Student: A phenylalanine on one strand of the target, a bacterial DUF4347 domain-containing protein, lies against a 68-residue minibinder.

The target sequence is: MILIVCTDDDSLVTIANRSIIKNPLTFGLHYQVFQELLPPLAKYENLFIIAHGAFLGDNGMPVIGDQEEDFYLNGSTLYQSIAAIIPGDYQGNVYIDACESADNTEEMLSFAETFYVYFRDKHKDSHVFGVNGCSSGLIPLPDDPKWIPVTLV

The starting binder is: QALSFAELQLLHNRAQIILMRAYNRRVGKGLKGRVPTDSEMYEVFKDDPELMRIFLEYRERLREIQAV

How do they meet?

Tutor: That residue is the target's Phe71. The binder's first helix runs across it and past target Phe34 and Ser81, a binder loop lies beside target Asp58 and Tyr72, and the third helix reaches target Gln80 and Ala84. All structures and effects on binding here are computed from predictions of the interface, not measured.

Student: What happens with Ala6 to Asn in the binder's first helix and Arg34 to His in its loop?

Tutor: This mutant is predicted to bind more tightly and becomes the baseline. Both old residues only graze the target. Asn6 rests on target Leu37 and hydrogen-bonds to the Leu38 backbone, while His34 lies against target Asp58 and hydrogen-bonds to it. Either new polar contact could explain the gain.

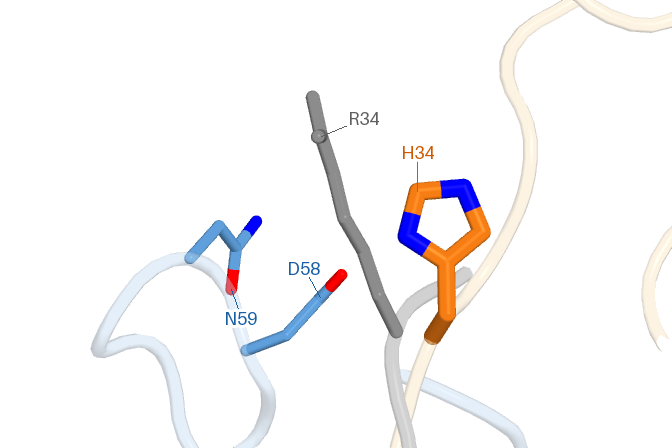
Arg34 to His near target Asp58 and Asn59, with the old side chain gray, the new one orange and target residues blue. Dashes in these pictures mark polar contacts in a single prediction; the text goes by what most predictions agree on, which may be fewer bonds.

Student: And Leu10 to Lys with Val35 to Trp?

Tutor: Binding is predicted to be far weaker, so the baseline stays. Leu10 lies against target Glu36 and Leu37, and the loop's Val35 against target Tyr72, Leu73 and Asn74. The mutant cannot be placed reliably, so a misplaced charge or an oversized ring is only a possible cause.

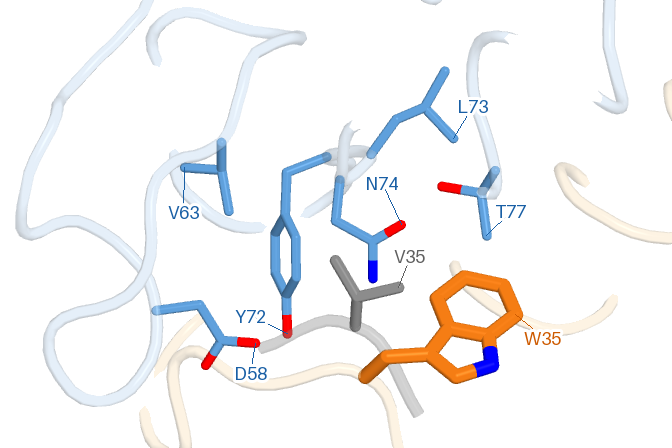
Val35 to Trp beside target Tyr72, Leu73 and Asn74.

Student: What about Asn6 to Ala and Gln9 to Ala, both in the first helix?

Tutor: The pair is predicted to be damaging and is dropped. Gln9 hydrogen-bonds to the backbone of target Gln80, Ser81, Ala83 and Ala84, and Asn6 to that of target Leu38. Alanine's methyl group can replace neither amide, which probably explains the loss.

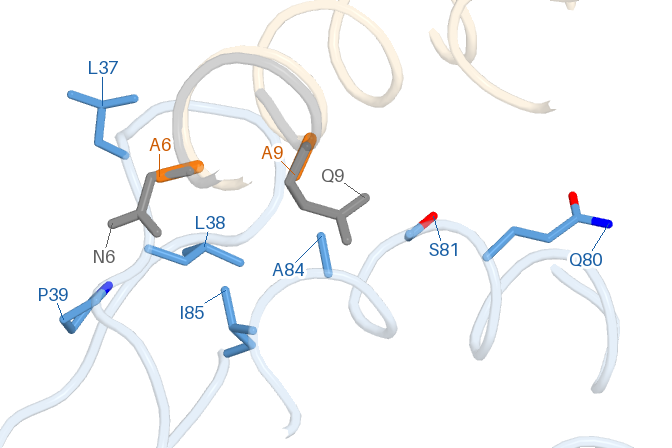
Gln9 to Ala and Asn6 to Ala near target Leu37, Leu38, Ser81 and Ala84.

Student: Further along that helix, how do Gln16 to Met, Ile17 to His and Met20 to Gln fare?

Tutor: Together they are predicted to be advantageous, and all join the baseline. Where Gln16 hardly reaches the target, Met16 settles against its Phe34, Phe71 and Thr77. His17 and Gln20 keep touching target Phe71, though they shed other contacts. A flexible, nonpolar methionine suits those aromatic rings and may drive the gain, but no mutant isolates it.

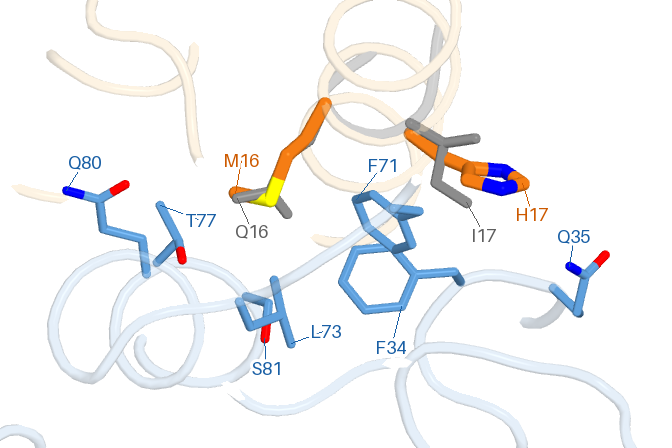
Gln16 to Met and Ile17 to His near target Phe34, Phe71 and Thr77.

Student: What follows from Gln9 to Ala, Leu11 to Gln and Arg25 to Glu?

Tutor: This mutant is predicted to bind far more weakly and is set aside. It has no dependable modelled position. Leu11 has no lasting target contact to lose, but the Gln9 amide is gone, and Arg25's salt bridge to target Asp70 gives way to a like charge. Repulsion may compound the missing hydrogen bonds.

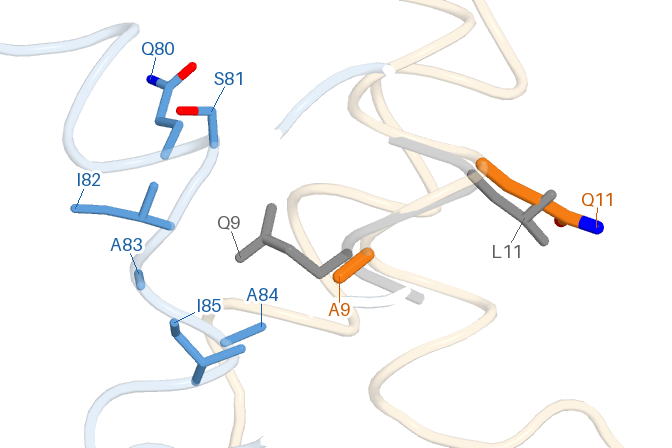
Gln9 to Ala and Leu11 to Gln, with target Gln80 through Ile85.

Student: And Glu7 to Leu with Arg25 to His?

Tutor: These are predicted to be tolerated, with binding about the same, and the baseline is unchanged. Either residue at binder position 7 merely brushes target Leu37. His25 gives up the salt bridge to target Asp70, suggesting that this bridge is dispensable.

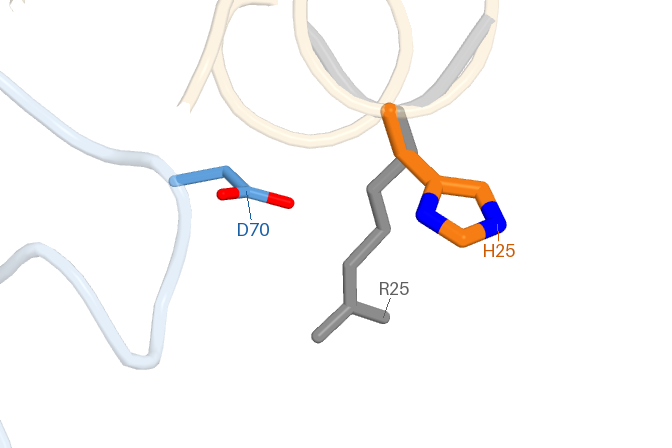
Arg25 to His beside target Asp70.

Student: How about Gln9 to Ser and His34 to Arg?

Tutor: The prediction is much weaker binding, so neither is kept. Of glutamine's backbone hydrogen bonds, the shorter Ser9 retains only the one to target Ser81. Arg34 touches target Asp58 without histidine's hydrogen bond. Position 9 may need reach as well as polarity, though both mutations could contribute.

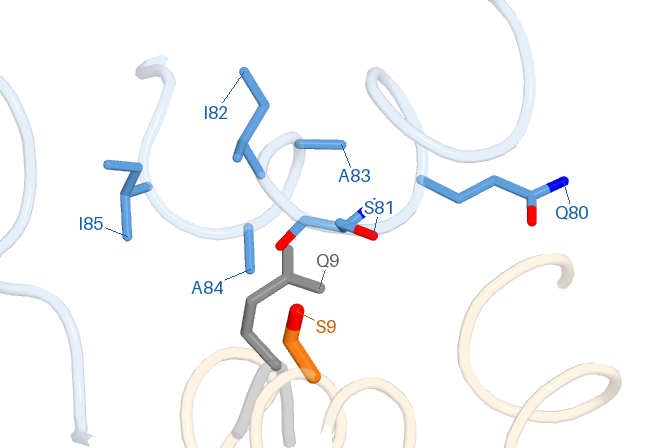
Gln9 to Ser beside target Gln80 through Ile85.

Student: What of Leu10 to Phe, with Leu62 to Lys in the third helix?

Tutor: The mutant is predicted to bind more tightly and is the new baseline. Phe10 still meets target Glu36 and Leu37, and Lys62 still meets target Gln80, so their own contacts do not explain the gain. Nearby, Gln9 adds a hydrogen bond to the target's Ile82 backbone and contact with its Ile85, and binder His12 reaches Gln80, although Asn6 loses its hydrogen bond. The helix may simply sit better.

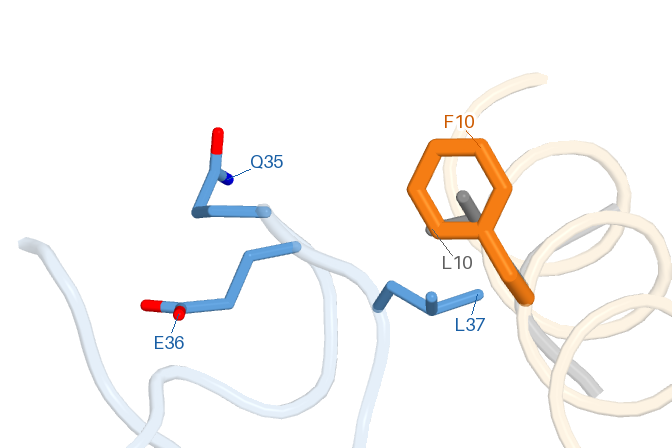
Leu10 to Phe beside target Gln35, Glu36 and Leu37.

Student: What do Asn6 to Tyr and Gln9 to Phe do?

Tutor: They are predicted to be severely damaging and are discarded. Position 6 trades target Leu37 for Pro40 and Ile85. Phe9 still lies against the target helix around Ser81, but its ring cannot hydrogen-bond to that backbone. Nonpolar bulk seems a poor substitute for the amide.

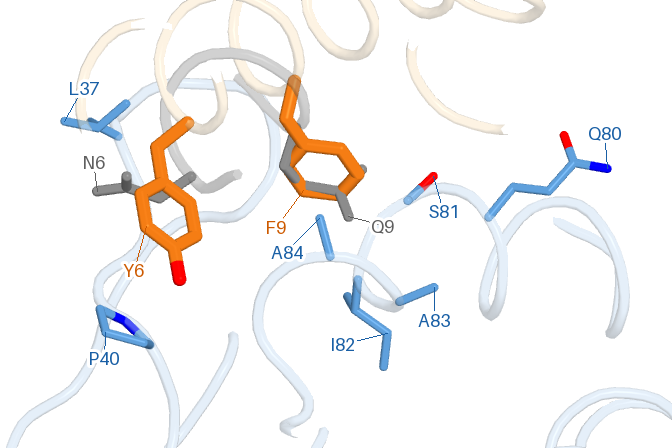
Gln9 to Phe and Asn6 to Tyr near target Leu37, Pro40, Ser81 and Ala84.

Student: And Gln9 to Met with Gln20 to Met?

Tutor: This one is predicted to bind far more weakly, leaving the baseline in place. Met20 touches target Phe71 as Gln20 does. Met9 stays against target Ser81 and Ala84 but loses the backbone hydrogen bonds. Since methionine is about glutamine's size, the missing amide at position 9 is the likelier cause.

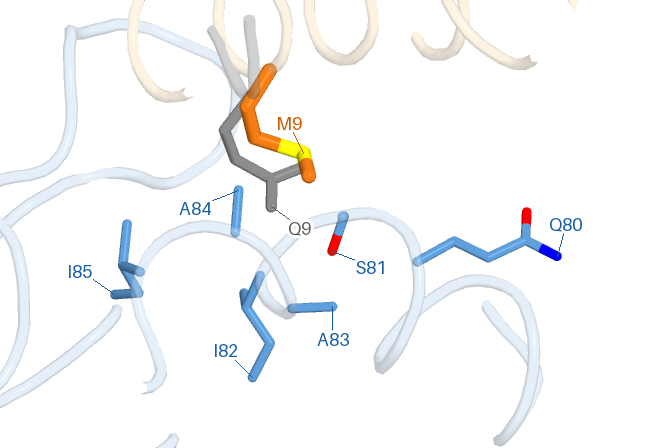
Gln9 to Met beside target Gln80 through Ile85.

Student: How does Asn6 to Ile with Asn13 to Glu turn out?

Tutor: It is predicted to be highly damaging and is not carried forward. In the baseline, Asn6 touches target Leu37, while Asn13, midway along the first helix, hydrogen-bonds to the backbone of target Val33 and Ser81. No trustworthy arrangement emerges for the mutant. Glutamate is longer, charged and unable to donate hydrogen bonds, so it may fit poorly there.

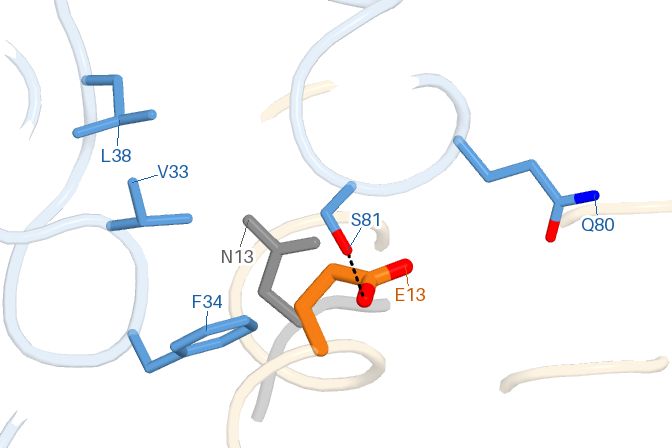
Asn13 to Glu near target Val33, Phe34 and Ser81.

Student: What about Met16 to His, Gln20 to Ile and Val35 to Asn?

Tutor: Much weaker binding is expected, and the baseline holds. His16 loses methionine's contacts with target Phe34, Phe71 and Thr77, while Ile20 keeps Phe71. Asn35 hydrogen-bonds to the target's Tyr72 backbone but lets go of Leu73 and Asn74. The binder also shifts, and Gln9 loses some hydrogen bonds. Removing nonpolar support may unseat the helix.

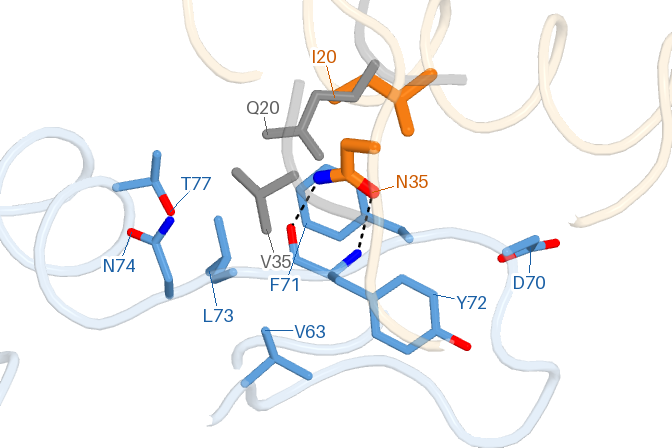
Val35 to Asn and Gln20 to Ile near target Phe71, Tyr72, Leu73 and Asn74.

Student: And Asn13 to Tyr, with Leu31 to Tyr in the loop?

Tutor: The pair is predicted to bind far more weakly and is left behind. Tyr31 meets target Asp58 more fully than leucine does. Tyr13 still touches target Phe34 and Ser81, but asparagine's backbone hydrogen bonds vanish, as do those from Gln9 to target Ser81 and Ile82. The large ring plausibly disturbs its neighbour one helical turn away.

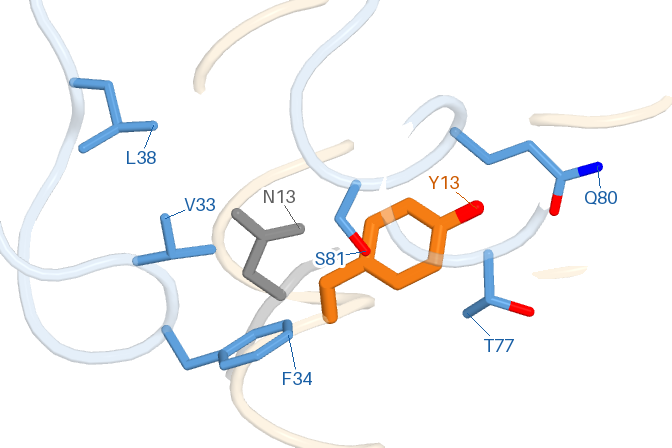
Asn13 to Tyr near target Val33, Phe34, Gln80 and Ser81.

Student: What happens with Phe10 to His and, at the binder's tail, Val68 to Lys?

Tutor: Predicted binding is essentially unchanged, so the baseline remains. His10 preserves the contacts with target Glu36 and Leu37 and adds a hydrogen bond to the Glu36 backbone. Val68 only skims target Lys122, whereas Lys68 engages target Ala84, Ile86 and Lys122. The extra contacts bring no evident net benefit.

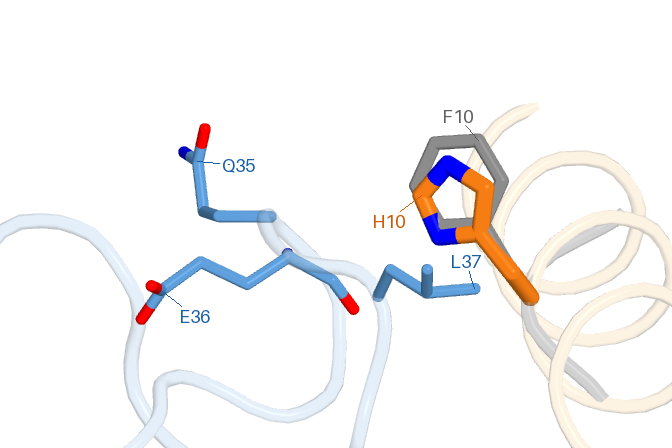
Phe10 to His beside target Gln35, Glu36 and Leu37.

Student: How do Arg21 to His, Asn24 to Tyr and Val35 to Asn fare?

Tutor: They are predicted to be very damaging, and none is kept. Arg21 and Asn24, late in the first helix, hydrogen-bond to the backbone of target Glu69 and Asp70, respectively. Both bonds go, although the new rings touch Asp70 and His21 hydrogen-bonds to its side chain. Asn35 scarcely reaches the target strand that valine covers. Any of these losses could matter.

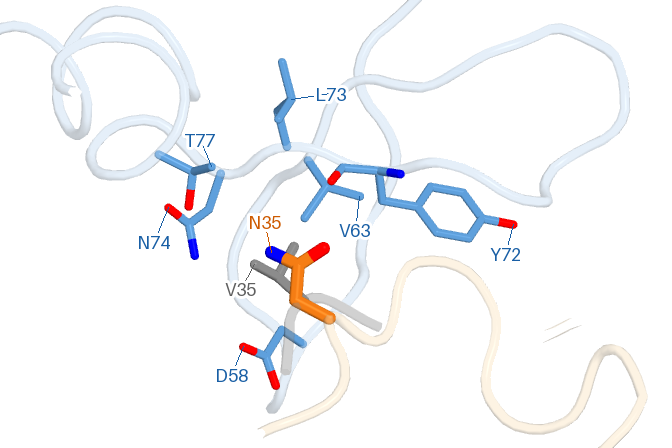
Val35 to Asn beside target Tyr72, Leu73 and Asn74.

Student: And His17 to Gln, His34 to Arg and Lys62 to Leu?

Tutor: This mutant is predicted to bind much more weakly and is not adopted. Gln17 keeps touching target Phe34 and Phe71 but lacks the hydrogen bond that His17 makes to target Glu69 in this baseline. Arg34 loses target Asp58, while Leu62 still meets target Gln80. The lost histidine bonds may be responsible, though Gln9 also loses its hold on target Ile82's backbone and Ile85.

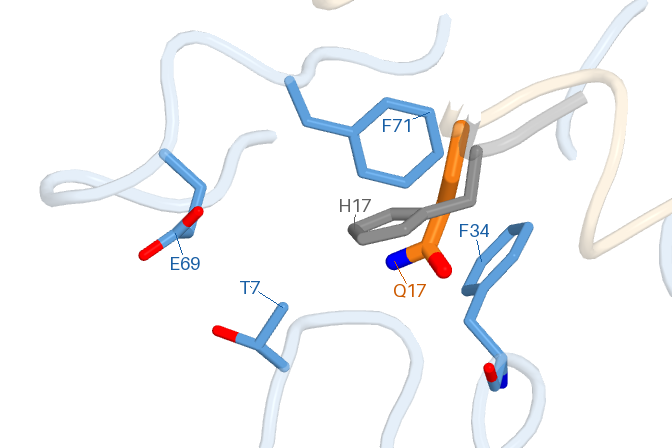
His17 to Gln near target Phe34, Glu69 and Phe71.

Student: Which design comes out best overall?

Tutor: The current baseline, which is predicted to bind far more tightly than the start. It carries Ala6 to Asn, Leu10 to Phe, Gln16 to Met, Ile17 to His, Met20 to Gln, Arg34 to His and Leu62 to Lys.

Its sequence is: QALSFNELQFLHNRAMHILQRAYNRRVGKGLKGHVPTDSEMYEVFKDDPELMRIFLEYRERKREIQAV

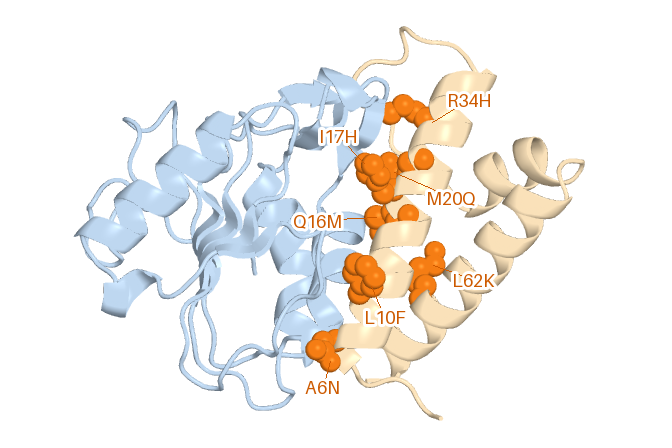
The final complex, with the target pale blue, the binder pale orange and side chains that differ from the start as orange spheres.

Student: So what does this target want from a binder?

Tutor: The predictions favor amides that reach its backbone: binder Gln9 against target Gln80 through Ala84, and binder Asn13 between target Val33 and Ser81. They also favor nonpolar support, with Met16 on target Phe34 and Phe71, and the compact Val35 on target Tyr72 through Asn74. Around these, binder His17, Arg21, Asn24 and His34 supply hydrogen bonds to target Glu69, Asp70 and Asp58. Binder position 10 accepts phenylalanine or histidine, and positions 7, 25 and 68 appear to allow some change.

The predictions argue against shortening Gln9 or making it nonpolar, putting charge or bulk at position 13, returning to arginine at 34, and placing a large or polar residue at 35. Because every mutant combines mutations, each of these preferences remains an inference.